Scientist: The target is an ADP ribosyltransferase domain-containing protein from Rotaria sp. Silwood1.

Target sequence: MKNKSEKILILYRGLKMEEEELKTLKQNEGSLISTNGFLSTSRSKNVALKFAKKSPKRSDIVPVLYEIECNIQELDTIIFADITEFSVYANESEVLFDLGSTFEIISVKEDFQLNLWLIKLRASNKGTKIAKEYIELNRKEEEETSIELIFGKLLADMGQYDQALKYFQNLLLDDHTEKDDIATINNLIGTIYYHKDDFKQALQYYELAYNLMMNNKPIRMKDSVKPLTNIGLVYHRKGQYDRAYELYMKSLAIYNIYYGREHIKSTKILMNIGNIYTETRKYNHALQYYQNVLKIQQQYLPSYHIDIAMTLNNIAVVYHKLNNLDHALDISDEDSPELHYATSLGQRHKSPEFEP

Starting minibinder: MENAIEKLKYAKESLETTAAYYAYNGEDAQEYIENAQIAGAMLEKVREKKKNGESLTEEDKDRIDDIMEKYIGGVIFAQDQ

Modelled complex:
Amino acid sequence: MKNKSEKILILYRGLKMEEEELKTLKQNEGSLISTNGFLSTSRSKNVALKFAKKSPKRSDIVPVLYEIECNIQELDTIIFADITEFSVYANESEVLFDLGSTFEIISVKEDFQLNLWLIKLRASNKGTKIAKEYIELNRKEEEETSIELIFGKLLADMGQYDQALKYFQNLLLDDHTEKDDIATINNLIGTIYYHKDDFKQALQYYELAYNLMMNNKPIRMKDSVKPLTNIGLVYHRKGQYDRAYELYMKSLAIYNIYYGREHIKSTKILMNIGNIYTETRKYNHALQYYQNVLKIQQQYLPSYHIDIAMTLNNIAVVYHKLNNLDHALDISDEDSPELHYATSLGQRHKSPEFEP
Amino acid sequence: MENAIEKLKYAKESLETTAAYYAYNGEDAQEYIENAQIAGAMLEKVREKKKNGESLTEEDKDRIDDIMEKYIGGVIFAQDQ
Repeated sequence: MKNKSEKILILYRGLKMEEEELKTLKQNEGSLISTNGFLSTSRSKNVALKFAKKSPKRSDIVPVLYEIECNIQELDTIIFADITEFSVYANESEVLFDLGSTFEIISVKEDFQLNLWLIKLRASNKGTKIAKEYIELNRKEEEETSIELIFGKLLADMGQYDQALKYFQNLLLDDHTEKDDIATINNLIGTIYYHKDDFKQALQYYELAYNLMMNNKPIRMKDSVKPLTNIGLVYHRKGQYDRAYELYMKSLAIYNIYYGREHIKSTKILMNIGNIYTETRKYNHALQYYQNVLKIQQQYLPSYHIDIAMTLNNIAVVYHKLNNLDHALDISDEDSPELHYATSLGQRHKSPEFEP
Repeated sequence: MENAIEKLKYAKESLETTAAYYAYNGEDAQEYIENAQIAGAMLEKVREKKKNGESLTEEDKDRIDDIMEKYIGGVIFAQDQ
């Protein structure tokens, strides 16, 4: 008689963990997590315990055992493999979870019999489904980005900045990380700090990425547009429009050489130039840039793409600002009681403010 | 009057596109659908007034401003690389 336990696979990983990371996991019981890329596990609890109980090098590090429940029937979208033959620890039953595997934190408890922290996880296909949908929506960009970097970008886009930072920091330390990815990882870290409004750290990482690309042999000129544009965006957010404009124009000139004018790769730069024109009250120039972006996006992107909605929003804002300017000029040219009342009401309805 | 038509048109289209984005991702799009319908109704009113040679009243202008402030706001979107 076959046991239902054959549908449930229990896998183990022994590790050391900083006490602050452990507290974060305990605070997030019931949440989905990823375990920093590919996850090496063992079918043998005793093998995992050996790794967990190796003496820690620091007093703020505690021994941890992951216990991972896998319902094989529910996890047909999760890819894992038995890699015992290729393991450095050849006497171990090692099972590797693929990149993009996610886990629900079931419990984080101290186990006094094992003298360690037991973290029970359940493998979940929810993260894999979300990652596939994200990749499909961003397919063009991701043809040039490794799968490992896409996961970190997904974490950041979900607002999990500290997890994304730790993930990328671990990639920088991993000997298997491609050398060409080092600069890209630093650019992605810069973007995380940018979204955290830490512009000092954002600039440091963007400039490091740019310098790595420009010092590469051969020079990675095309790739340098990403950190270069992002440096411009930091100055743009700080209200330094002339400096931002110069950096955007340099970025655009590079992309025009490689892709030609009016290419989908340039639309983010073109929109940010349009934004400078909006913020400096050059509304007709802004509309020219936004309309060009919209035309290109509609040729290359599905009609429901969020970037199209953003461009349409920016166009609407510019027309709103133009309409308010026309209203002010009409009132100054006419002496009418009805227009006098319109001036009073319009002054009470705040137009979007435009800050330099 | 052309700027009022254009801003309502693009506002409606932005809200419709956002609704389609959320619907594609299996998320609730109802708020954006309803807001697009509100902008669309005002757009048709403005177009009819233009067709008839009528001017926008101050109530019309206030309603348009309310739609723009509530559903679009004054913040333009920027994009990183």

All structures and binding outcomes here are predictions, with no measurements behind them.

How does the binder swap Y10H compare with the start, our reference?

Colleague: It probably underperforms. Y10, on binder helix 1, hydrogen-bonds to target Q291 and lies against L312, I315, A316 and Y319. Histidine keeps the last three but loses Q291 and L312, presumably because its smaller ring cannot reach them.

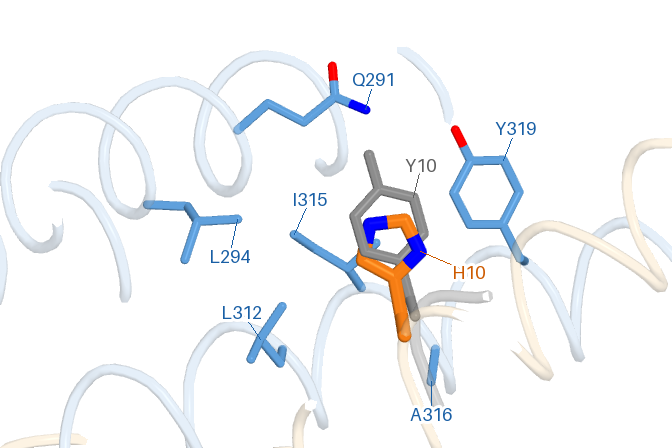
Y10H, with the old side chain gray, the new one orange, and target residues including Q291, L312 and Y319 blue. These views use one predicted model apiece and draw its polar contacts as dashes; the text goes by what most predictions agree on, which may be fewer bonds.

Scientist: Is Y21R expected to keep, gain or lose binding?

Colleague: Likely to keep it. On helix 1, arginine preserves tyrosine's contact with target I306 and adds Y304, while binder S14 loses touch with target N313. Only improvements are carried forward, so the reference stands.

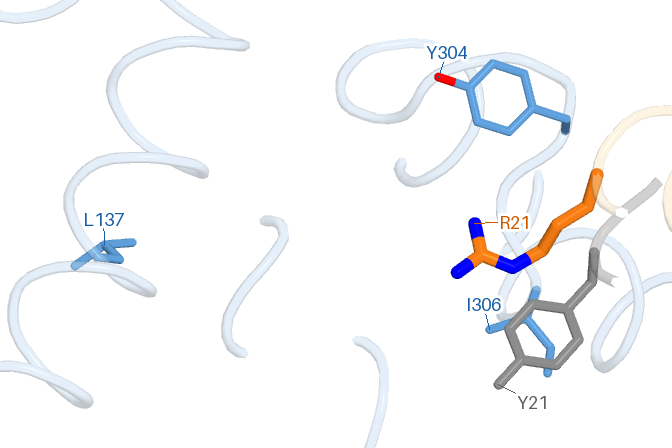
Y21R beside target Y304 and I306.

Scientist: How does A78Q affect recognition of the target?

Colleague: Predicted recognition is essentially the same. In the binder's tail loop, alanine only grazes target L233, N272 and N275. Glutamine rests on L233 and hydrogen-bonds to Y194 and H236, though those bonds may merely repay the cost of shedding water.

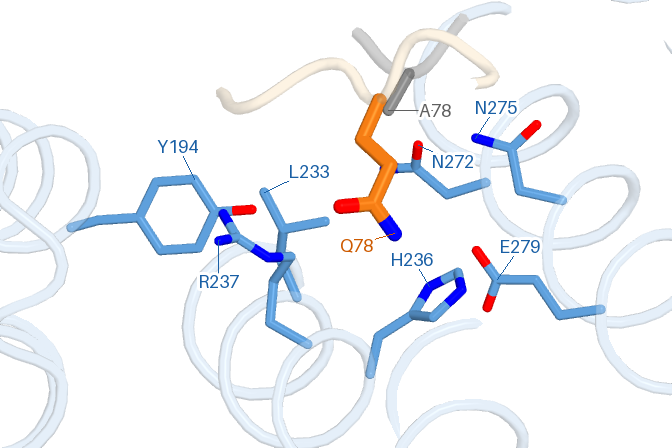
A78Q with target Y194, L233 and H236.

Scientist: Verdict on E6L?

Colleague: Strongly beneficial, by prediction, and this mutant becomes the reference. Both side chains lean from helix 1 onto target Y319, but nonpolar leucine plausibly suits an aromatic ring better than charged glutamate. The binder also shifts: its N3 trades a hydrogen bond with target D326 for one with the Y319 backbone, and its K7 stops resting against target N323.

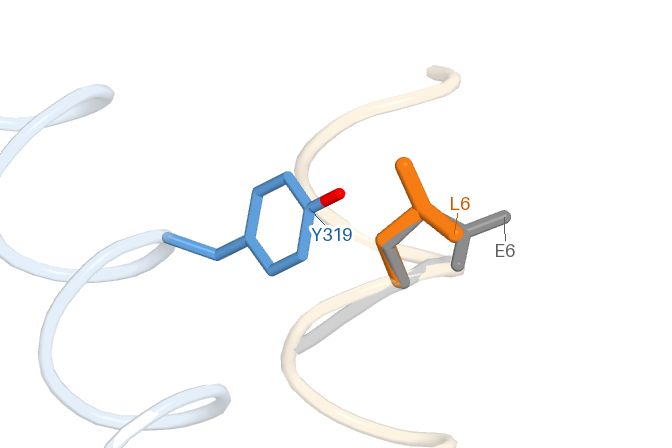
E6L at target Y319, with the old binder laid onto the new pose.

Scientist: How does D66E compare with that reference?

Colleague: It probably matches it. Neither acidic side chain makes lasting contact with the target from this spot on helix 3, so the extra length seems to matter little.

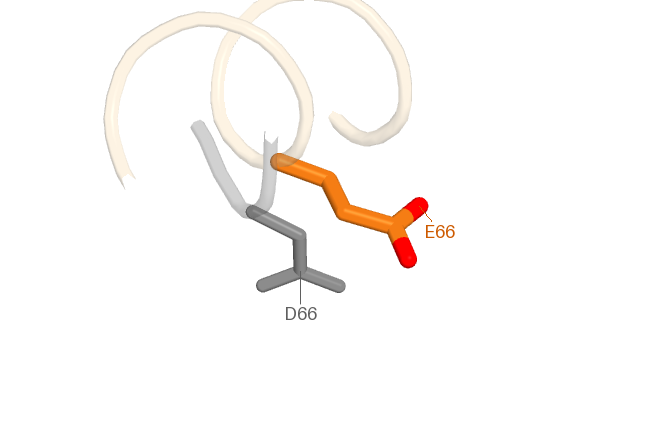
D66E, with no target residue near enough to draw.

Scientist: Does A11D keep, gain or lose binding?

Colleague: It is likely to lose a great deal. Either residue on helix 1 just brushes target A316, but the binder moves, breaking hydrogen bonds from its N3 to the target's Y319 backbone and from its K7 to target H320. A charged group may be hard to accommodate so near a nonpolar surface.

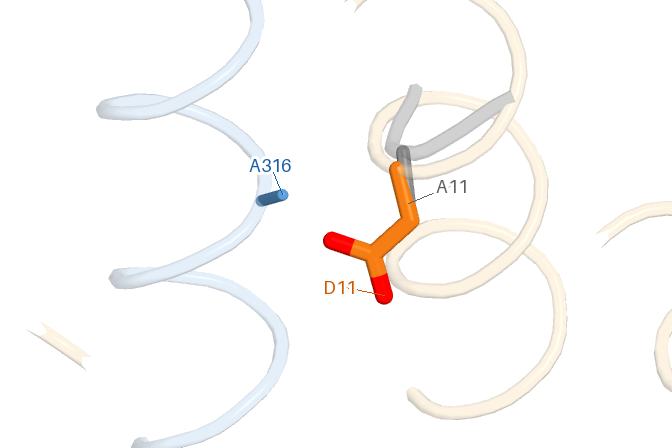
A11D beside target A316.

Scientist: What does T18N do to recognition?

Colleague: Recognition is predicted to suffer. Threonine and asparagine both skim target I306 and A309 from helix 1. The pose changes, but the contacts do not explain the loss.

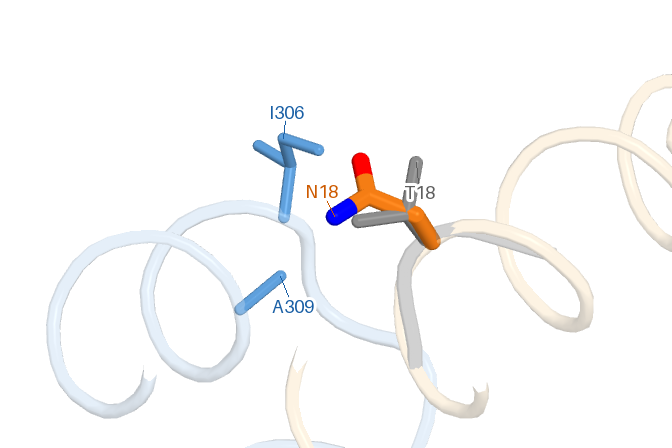
T18N near target I306 and A309, with the old binder overlaid on the new pose.

Scientist: Verdict on A11R?

Colleague: Predicted to be detrimental. Arginine lightly touches target N313 as well as A316, and the binder repositions. Among other changes, its N3 bonds to target D326 again and its V75 meets T278, but its M68 and Q79 leave target A316 and K268, respectively. Since both charges fare poorly, position 11 may need a small, uncharged residue.

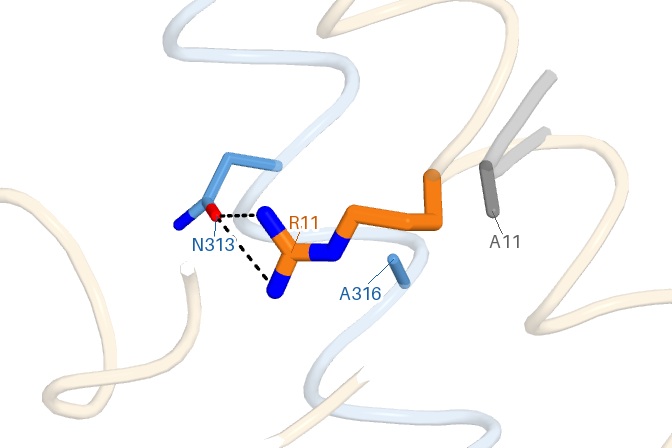
A11R with target N313 and A316.

Scientist: How does Y10Q fare against the reference?

Colleague: It probably underperforms by a wide margin. No reliable bound arrangement emerges, so glutamine's contacts are unknown. Together with Y10H, this suggests that the site depends on tyrosine's large ring against target L312, I315, A316 and Y319, and on its reach to Q291.

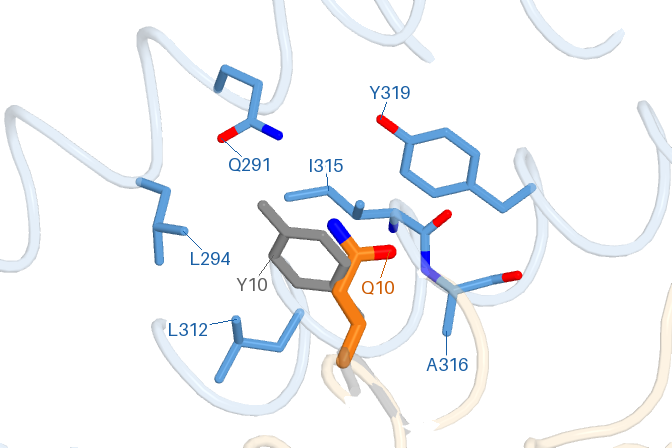
Y10Q laid onto the earlier pose, among target Q291, L312, I315, A316 and Y319.

Scientist: Should I76V keep, gain or lose binding?

Colleague: Likely to gain, so it joins E6L in the reference. In the tail, isoleucine sits against target N275, T278, E279, N314 and V317. Valine instead touches M310 and hydrogen-bonds through its backbone to N275 and N314, as binder F77 does in the starting design. Binder G74 gains a backbone bond to target N313, while binder E13 and Q79 let go of target L312 and K268. The tail appears to slide by one residue, perhaps into a better fit.

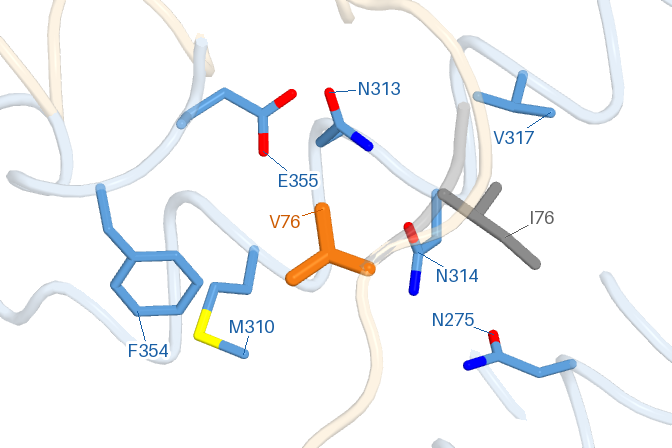
I76V with target N275, M310, N314 and V317.

Scientist: How does recognition respond to K7A?

Colleague: Modelled recognition improves, and the reference takes this swap too. Alanine on helix 1 still touches target Y319 and H320, but gives up lysine's hydrogen bond to H320 and all contact with N323. The binder resettles, and its D65 now bonds to H320. Removing a flexible, charged side chain may let the helices seat more comfortably.

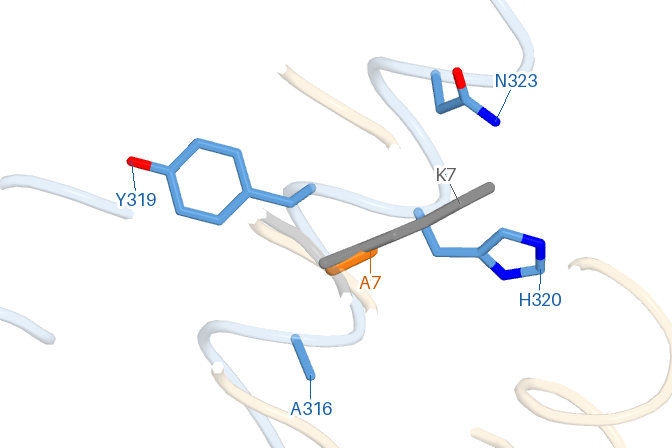
K7A beside target Y319, H320 and N323.

Scientist: Verdict on Q81Y?

Colleague: Neutral, as predicted binding goes. The binder's last residue exchanges a backbone hydrogen bond with target K226 for contacts with K153 and L188 and a hydrogen bond to D157. The two arrangements seem comparable.

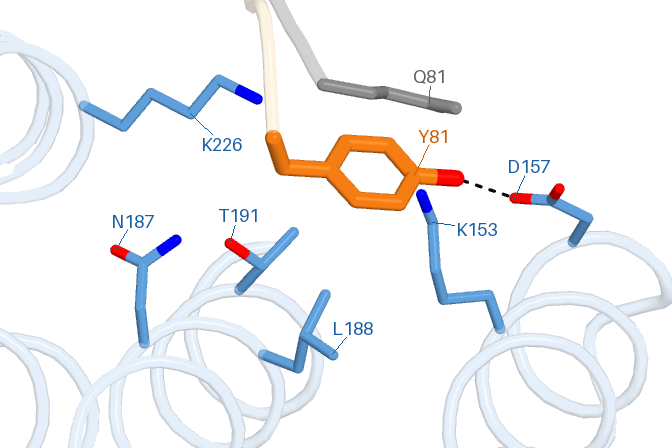
Q81Y with target K153, D157, L188 and K226, the old binder laid onto the new pose.

Scientist: How does A7F measure up to the reference?

Colleague: It probably matches it, so alanine stays. Phenylalanine retains target Y319 and H320 and adds A316, while binder M68 moves from target A316 to V317. With a ring tolerated here, lysine's drawback is unlikely to be size alone.

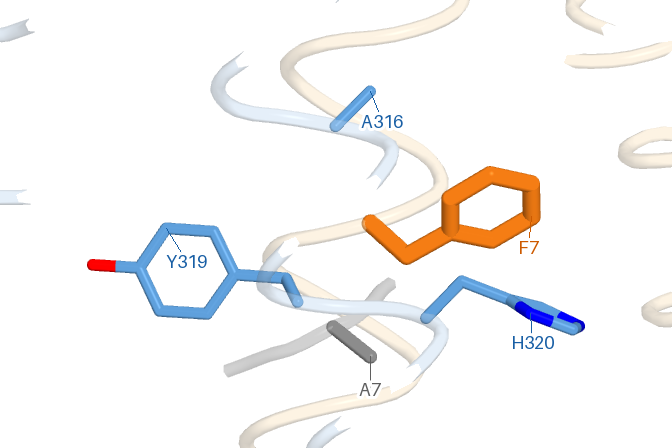
A7F with target A316, Y319 and H320.

Scientist: Would V75I keep, gain or lose binding?

Colleague: Likely to keep it. This tail valine now occupies the patch formed by target N275, T278, N314 and V317. Isoleucine covers the same ground and reaches E279, so either branched, nonpolar side chain appears adequate.

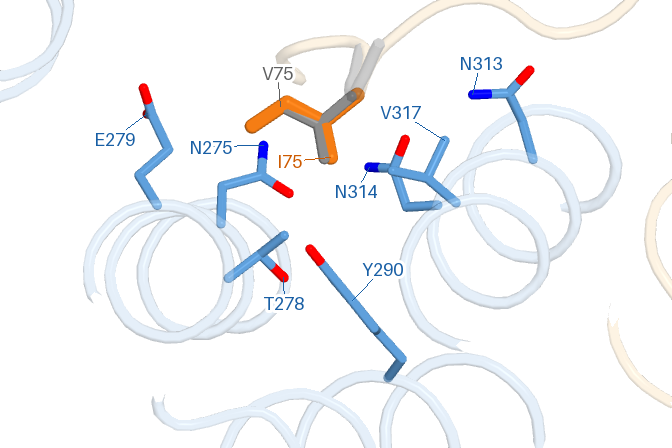
V75I among target N275, T278, E279, N314 and V317.

Scientist: What is the effect of A20T on recognition?

Colleague: It looks essentially unchanged in the predictions. Both residues meet target Y304 from helix 1. Nearby, binder T18 picks up target I306 while binder T17 loses I308, possibly an even trade.

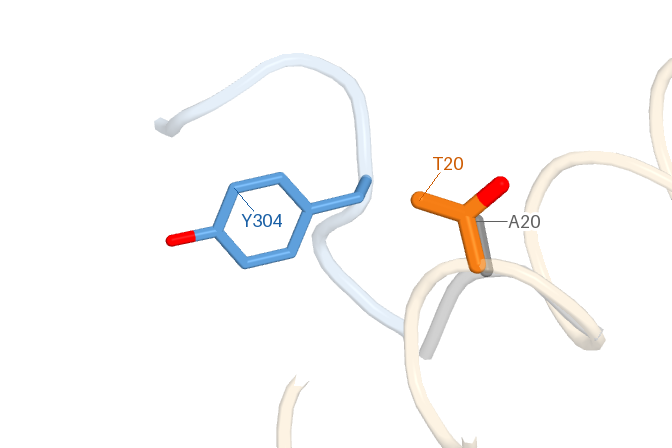
A20T beside target Y304.

Scientist: Verdict on K61R?

Colleague: Expected to be neutral. Arginine on helix 3 keeps lysine's contact with target H327 and adds a hydrogen bond to it, and binder E58 forms another. Competition from water may leave those bonds worth little.

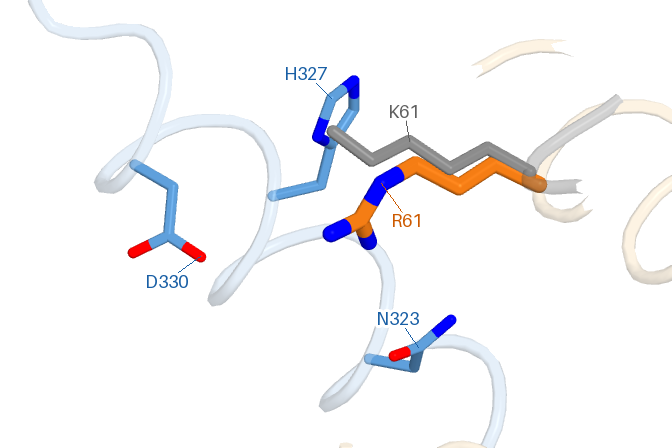
K61R with target N323, H327 and D330.

Scientist: How does D65T compare with the reference?

Colleague: It probably performs about equally. Threonine on helix 3 loses aspartate's hydrogen bond to target H320 and only brushes H320 and N324. That bond thus seems dispensable, and is unlikely to explain the K7A gain by itself.

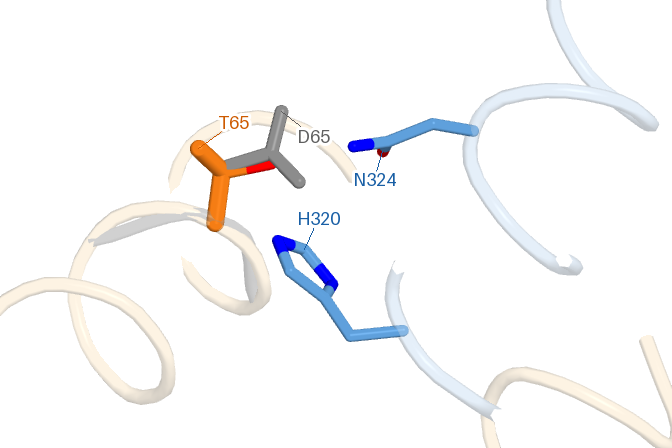
D65T near target H320 and N324, with the old binder overlaid on the new pose.

Scientist: Which design comes out best overall?

Colleague: The mutant carrying E6L, K7A and I76V. It is predicted to bind far better than the start, with a confidently modelled interface.

Its sequence: MENAILALKYAKESLETTAAYYAYNGEDAQEYIENAQIAGAMLEKVREKKKNGESLTEEDKDRIDDIMEKYIGGVVFAQDQ

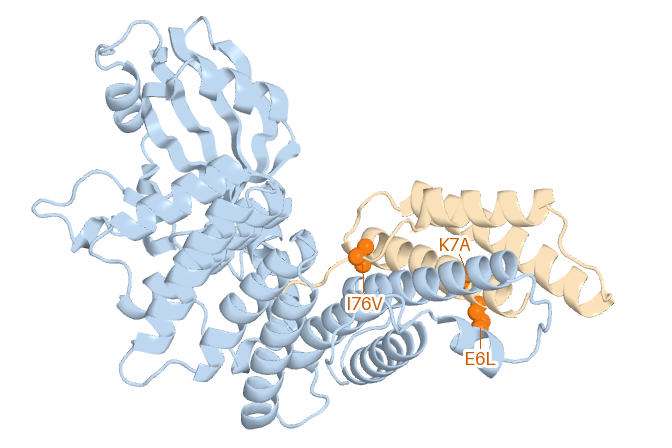
The whole final complex, with the target pale blue, the binder pale orange, and the side chains changed by E6L, K7A and I76V as orange spheres.

Scientist: What does this target want from a binder?

Colleague: The predictions favor a largely uncharged face on helix 1. That means leucine at 6 against target Y319, alanine or phenylalanine at 7 against Y319 and H320, and tyrosine at 10, bonding to Q291 while covering the surface from L312 to Y319. Further along, binder S14 bonds to the target's A309 backbone, and binder T17, A20, Y21 and Y24 cover the region around target Y304 and I306. From helix 3, M68 lies against target A316 and H320.

In the tail, they favor valine or isoleucine at 75 and valine at 76, with the binder backbone bonding to target N275, N313 and N314. In that arrangement, binder F77 rests on target L233, H236 and R237, binder Q79 hydrogen-bonds to H195, Y206 and N230, and binder D80 forms a salt bridge with K265.

Extra hydrogen bonds from binder positions 61 and 78 bring no evident gain. The predictions argue against glutamate at 6, lysine at 7, histidine or glutamine at 10 and asparagine at 18, and against replacing the small alanine at 11 with a residue of either charge.